The target, a bacterial DUF3224 domain-containing protein: MMTRKSAFKITHWEEQDNEQWAGGKLTRTLATKEFTGELEGTAALEAIMLRLPGDDGVMSYVGVERIQCAIDGREGTFILTHHAEARRDERQATWKILPGSGTGGLTGIHGSGSITPDHDFILTYAFDEQ

The starting binder, a nanobody (VHH): QVQLQESGGGLVQAGGSLRLSCKASGIPVIINEMTWYRQAPGKERELVALIFGKDYTYTVDSVKGRFTISRDNVQNTVYLEMNNLKPEDTAVYYCNAIQFISFTGYWGQGTQVTVSS

Backbone model:
Amino acid sequence: MMTRKSAFKITHWEEQDNEQWAGGKLTRTLATKEFTGELEGTAALEAIMLRLPGDDGVMSYVGVERIQCAIDGREGTFILTHHAEARRDERQATWKILPGSGTGGLTGIHGSGSITPDHDFILTYAFDEQ
Amino acid sequence: QVQLQESGGGLVQAGGSLRLSCKASGIPVIINEMTWYRQAPGKERELVALIFGKDYTYTVDSVKGRFTISRDNVQNTVYLEMNNLKPEDTAVYYCNAIQFISFTGYWGQGTQVTVSS
């Protein structure tokens, strides 16, 4: 597996729909990103965000992110799926390259992504054999 | 780099008012849950108020009706309006951000609020 690091910024953030009830708030969110560094490109994320009520700080989201990029001399797209939870003092996040989602030079890509404390994107990936 | 910088603290007499500011750089405040915490000497840090999304705010009961959190997306700043201050409100006030995408947390350095009797 190869590991690559990129800086990124959020270029657009749009809260489209939300629903509030006694059990919390659900928000449909669209976001776009720009990556620079070892992965160069753009992304669009569609997410459903949940915030539970109270001061416990419980949040969760799921999302689907389409990344269009150049990495290691290859160009194409892939899908990164997101599942994350946060509590006041605990955070868990899983970002996976959806197997079979790669296009063009990224056909057969698989792996995972993460964000460093310095807000850098880390992609760990390989290609399917054959 | 994401940075949070608090300002607006100081010394005030009981019954007075202060407005704290938390200016963010490197990230829009709207994509975060923004929270004010405070910590008095010898005590644990406690949540005071938070804001997230377009219009959700929460304020703890001990300061409800006296403190109001708000956000200015153009200036990229979150405010804590503190009215009818009491000596027990004396603390260092911290701004915190949890970014929705990564759930990465960021802290400011704090601003001292001292309320004299």

The site lay mostly on the target's strands, with hydrophobic residues such as I10, W13, L45, M49 and M59 alongside the charged E15, K25 and R51. The binder's CDR3 covered much of the hydrophobic surface, while CDR1 and CDR2 reached the charges. Residues are numbered sequentially along each chain, not by an antibody scheme. All structures and outcomes here were computed, and none was measured in a laboratory. Each variant was compared with the parent, the best design up to that point.

Y58→F ranked about level with the parent and was not kept. With or without its hydroxyl, this CDR2 ring rested against target G54 and D55, suggesting that the hydroxyl added little.

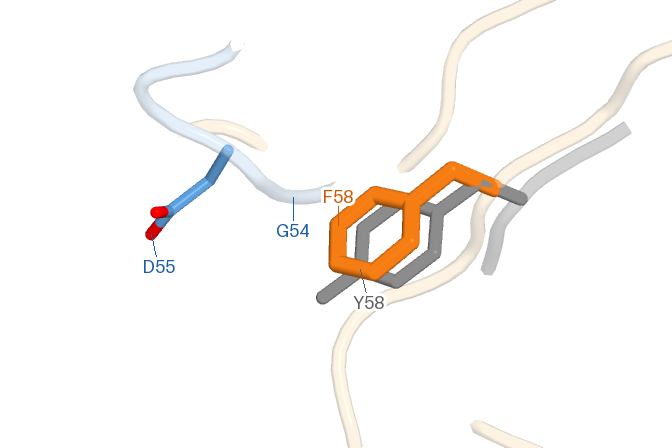
Y58→F beside target G54 and D55, with the old side chain gray, the new one orange and target residues blue. Throughout, dashed lines are the polar contacts of just the one model drawn; the text goes by what most predictions agree on, which may be fewer bonds.

I101→K/T104→A was strongly disfavored by the calculation, which could not place the binder reliably. In CDR3, I101 had nestled among target I10, W13, K33 and L45, while T104 only grazed the target. Putting a charge into that largely hydrophobic patch was the likelier problem, though the replacements were not separated.

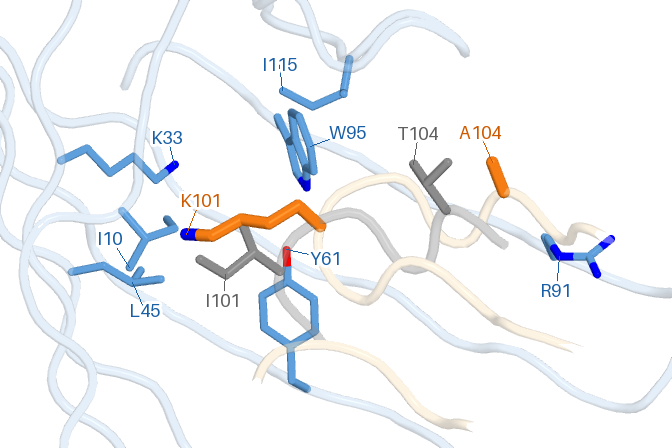
I101→K/T104→A with target residues including I10, K33, L45 and Y61.

F100→L was a better predicted binder and became the parent. The CDR3 phenylalanine had touched target W13, M49 and M59, and leucine retained W13 and M49. A lost contact does not explain a gain, but the smaller hydrophobic side chain may have fitted more comfortably.

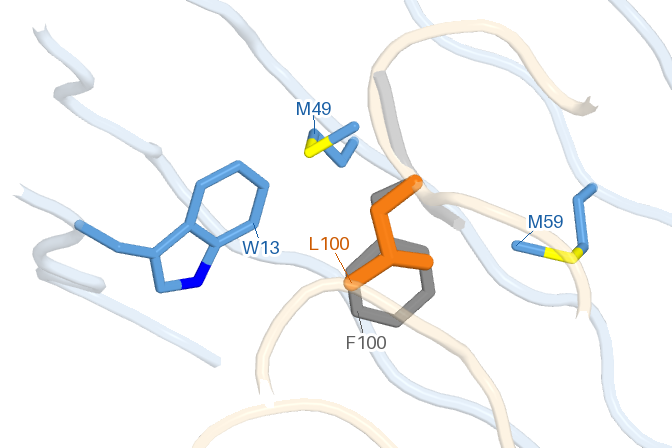
F100→L with target W13, M49 and M59.

E33→Y/K54→E ranked far lower, and no dependable binding geometry emerged. Binder E33, in CDR1, had formed a salt bridge with target R51, which tyrosine cannot do. Binder K54, in CDR2, had hydrogen-bonded through its backbone to target E15, so glutamate there might bring like charges together. Either could have been responsible.

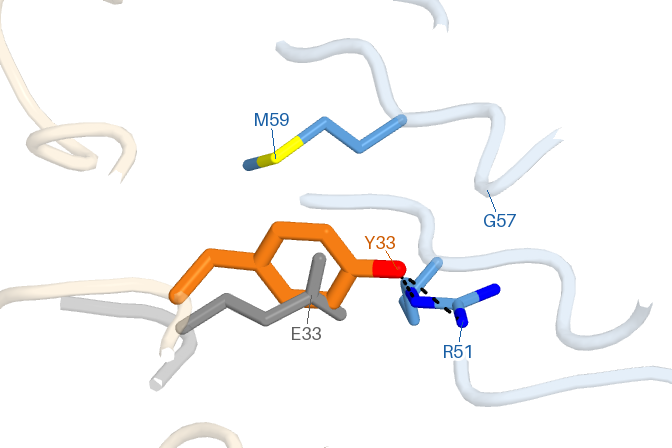
E33→Y with target R51, G57 and M59.

Y56→F/Y106→F left predicted binding essentially unchanged, and the parent stayed. Binder Y56 in CDR2 and Y106 in CDR3 gave up hydrogen bonds to the backbone of target G23 and P117, respectively. F56 lay against target G24, K25, R51 and P53, while F106 made no lasting contact. Either those bonds mattered little or the new packing offset their loss.

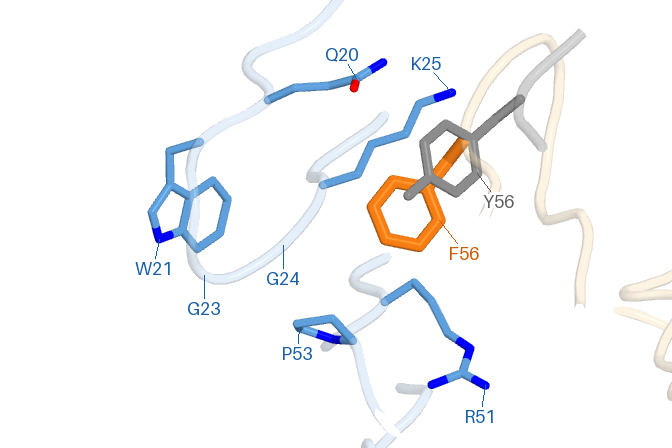
Y56→F with target residues including G23, K25, R51 and P53.

F52→Y/G53→K was predicted to strengthen binding greatly, and both CDR2 replacements were carried forward. Y52 kept the ring against target K25, R51 and M59, although a backbone hydrogen bond to K25 disappeared. Where glycine had hardly reached the target, K53 stretched along target E15, K25, T27 and M49 and hydrogen-bonded to T27 and T29. Binder Y56 also gained contact with target R51. Filling empty space near an acidic residue plausibly helped, but this variant could not divide the credit.

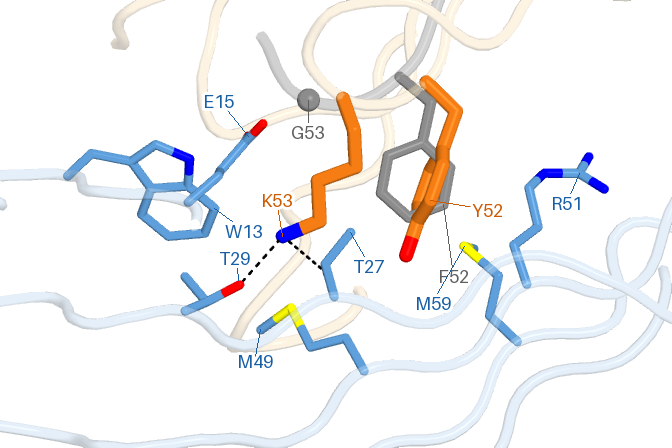
F52→Y/G53→K with target residues including E15, T27, T29, M49 and R51.

D55→N/L100→K was a much poorer predicted binder. Neutralizing binder D55, in CDR2, removed its salt bridge with target K25. K100 still touched target W13, added M49 and formed a salt bridge with E15, but binder K53 lost its own contact with E15. The new ion pair apparently could not make up for the lost one, for a charge beside hydrophobic residues, or for both.

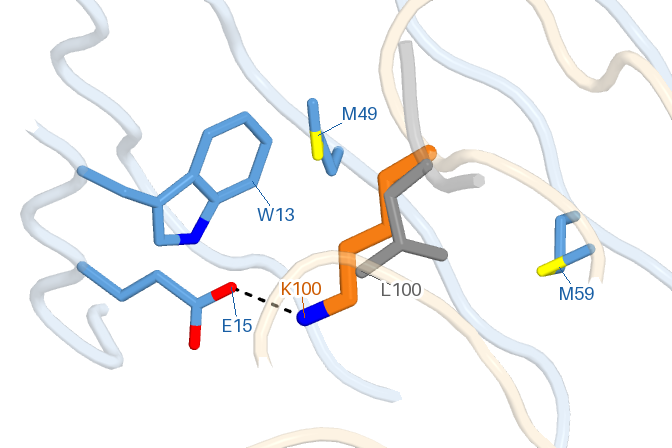
L100→K with target W13, E15, M49 and M59.

L100→F/I101→R ranked far below the parent and yielded no trustworthy model of the complex. It restored the less favored phenylalanine beside target W13 and put arginine where isoleucine had met target W13, L45 and W95. As with the earlier lysine, charge at binder position 101 was a reasonable but unisolated suspect.

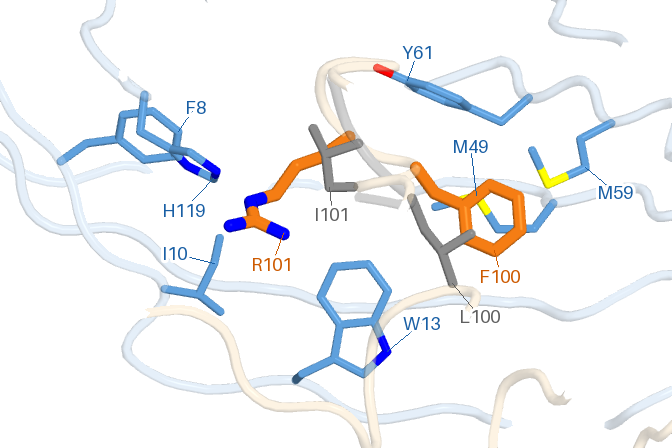
L100→F/I101→R with target residues including I10, W13, M49 and Y61.

S102→V was predicted to impair binding severely. Both side chains touched target I115 from CDR3, and elsewhere binder K53 lost its hydrogen bond to target T27. These contacts hardly accounted for so large a drop; a branched side chain may have crowded the spot or strained the loop.

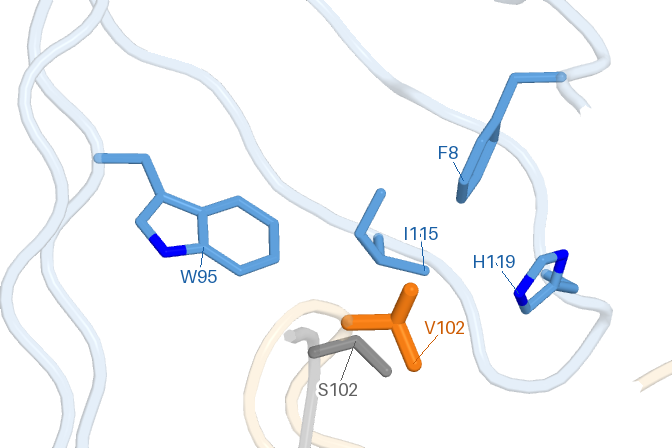
S102→V with target F8, W95, I115 and H119.

L50→F/I101→M was favored by the calculation and became the new parent. In CDR2, F50 lay against target R51 as leucine had. M101 preserved the contacts with target W13, L45 and W95 and the backbone hydrogen bond to Y61. Binder K53 and Y56 lost hydrogen bonds to target T27 and G54, so the contacts did not explain the gain. An aromatic face against arginine, or a flexible hydrophobic chain in the patch, may have fitted better.

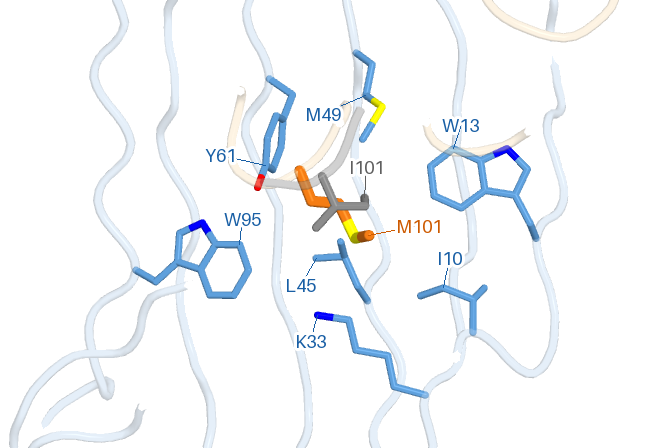
I101→M with target residues including W13, L45, Y61 and W95.

G26→S/Y52→L was heavily disfavored, leaving the binder's placement uncertain. Binder G26, in CDR1, had only brushed target H119, whereas Y52 had rested on target K25 and R51. Leucine lacks a flat ring to lay against those long side chains, though losing glycine's backbone freedom could also have mattered.

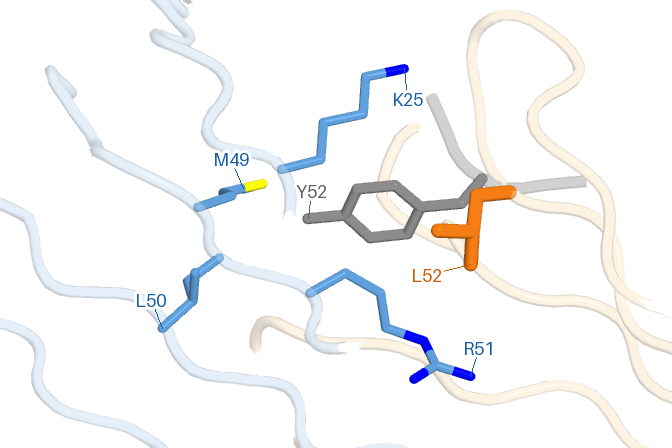
Y52→L with target K25, M49, L50 and R51.

P28→I/Q99→T was predicted to weaken binding. In CDR1, I28 just reached target I10, where proline had made no persistent contact, and in CDR3, T99 lost glutamine's faint touch on target H119. Binder I31 came away from target I10 and W13, and binder K53 exchanged its hydrogen bond to target T29 for a salt bridge with E15. Such scattered changes suggested that the loops had shifted.

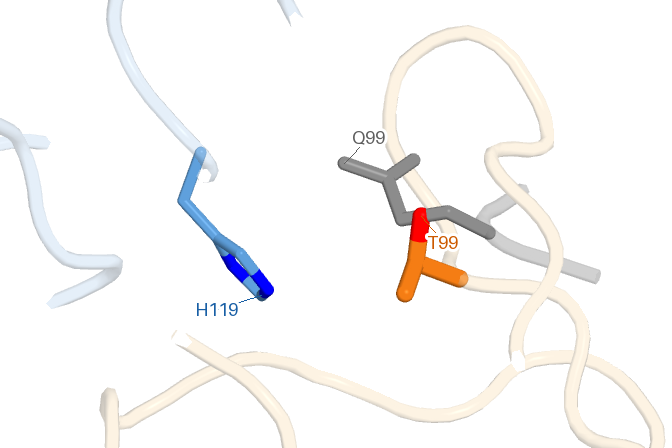
Q99→T with target H119.

P28→I alone ranked far lower than the parent. Neither residue engaged the target consistently, and the only contact change, binder F103 meeting target S60, offered no explanation. Proline may have held CDR1 in a useful shape. Why the drop was milder alongside Q99→T remained unclear.

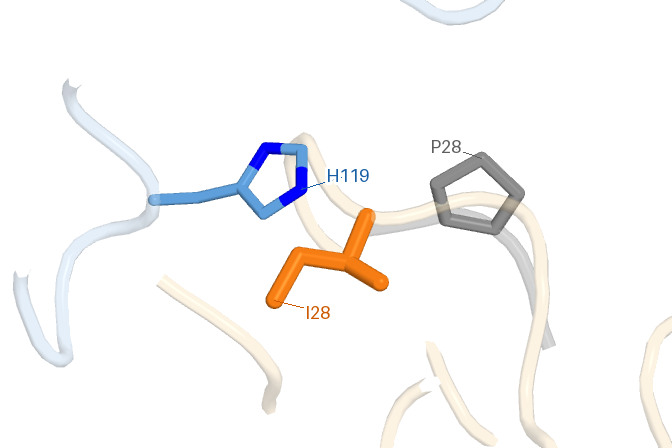
P28→I with target H119.

Y52→F was a poorer predicted binder. Both rings lay against target K25 and R51, so the contacts did not reveal why. This variant did isolate the tyrosine hydroxyl, showing that the calculation favored it in this parent and suggesting that K53 had not earned the earlier gain alone.

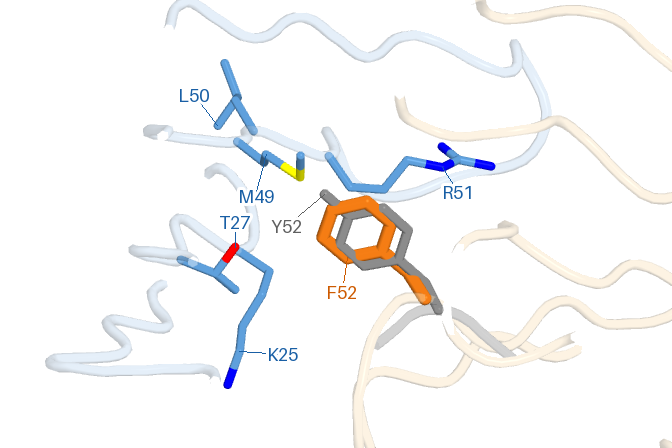
Y52→F with target residues including K25, T27 and R51.

P28→I/S102→G was predicted to weaken binding sharply. Binder I28 again stayed clear of the target, and G102 traded serine's contact with target I115 for glancing ones with residues including A84, A93 and W95. Backbone hydrogen bonds from binder K54 to target E15 and from binder M101 to target Y61 were lost. Glycine may have loosened CDR3, but P28→I had been very costly by itself, so glycine's share was unknown.

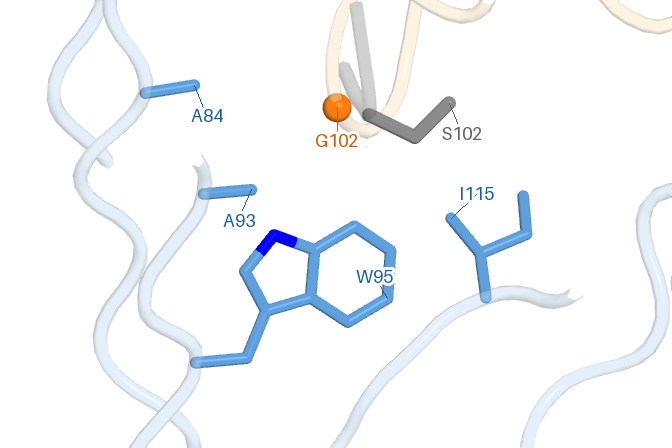
S102→G with target A84, A93, W95 and I115.

The best design overall carried L50→F/F52→Y/G53→K/F100→L/I101→M. It ranked far above the starting nanobody, and its interface was predicted with confidence.

Its sequence: QVQLQESGGGLVQAGGSLRLSCKASGIPVIINEMTWYRQAPGKERELVAFIYKKDYTYTVDSVKGRFTISRDNVQNTVYLEMNNLKPEDTAVYYCNAIQLMSFTGYWGQGTQVTVSS

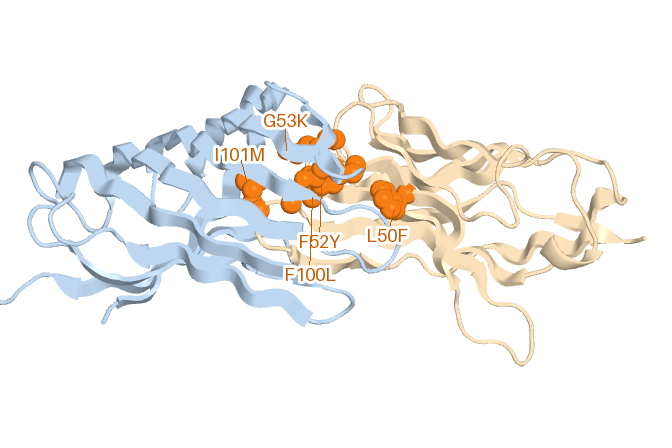
The final complex, with the target pale blue, the binder pale orange and side chains that differ from the start as orange spheres.

For this target, the predictions favored uncharged, hydrophobic CDR3 side chains around target W13, L45 and W95: leucine at binder position 100 and methionine or isoleucine at 101. Serine was preferred at 102, beside target I115. Binder F103 spanned target M59, Y61, A84 to A86 and R91, and binder I31 covered target I10 and W13, though neither was varied.

Around the target's charges, the favored design placed aromatic rings at binder positions 50, 52 and 56 against target R51, the latter two also meeting K25, with tyrosine preferred at 52. Binder K53 reached target E15 and T29, while binder E33 and D55 paired with target R51 and K25. The hydroxyls of binder Y56, Y58 and Y106 appeared dispensable in the parents where they were tested.

The predictions argued most directly against valine at binder position 102, phenylalanine in place of Y52, and isoleucine in place of P28, even though that proline made no lasting contact. On the weaker evidence of paired replacements, they also discouraged positive charge at binder positions 100 and 101, removing the ring at 52, and giving up the acidic side chains at 33 and 55.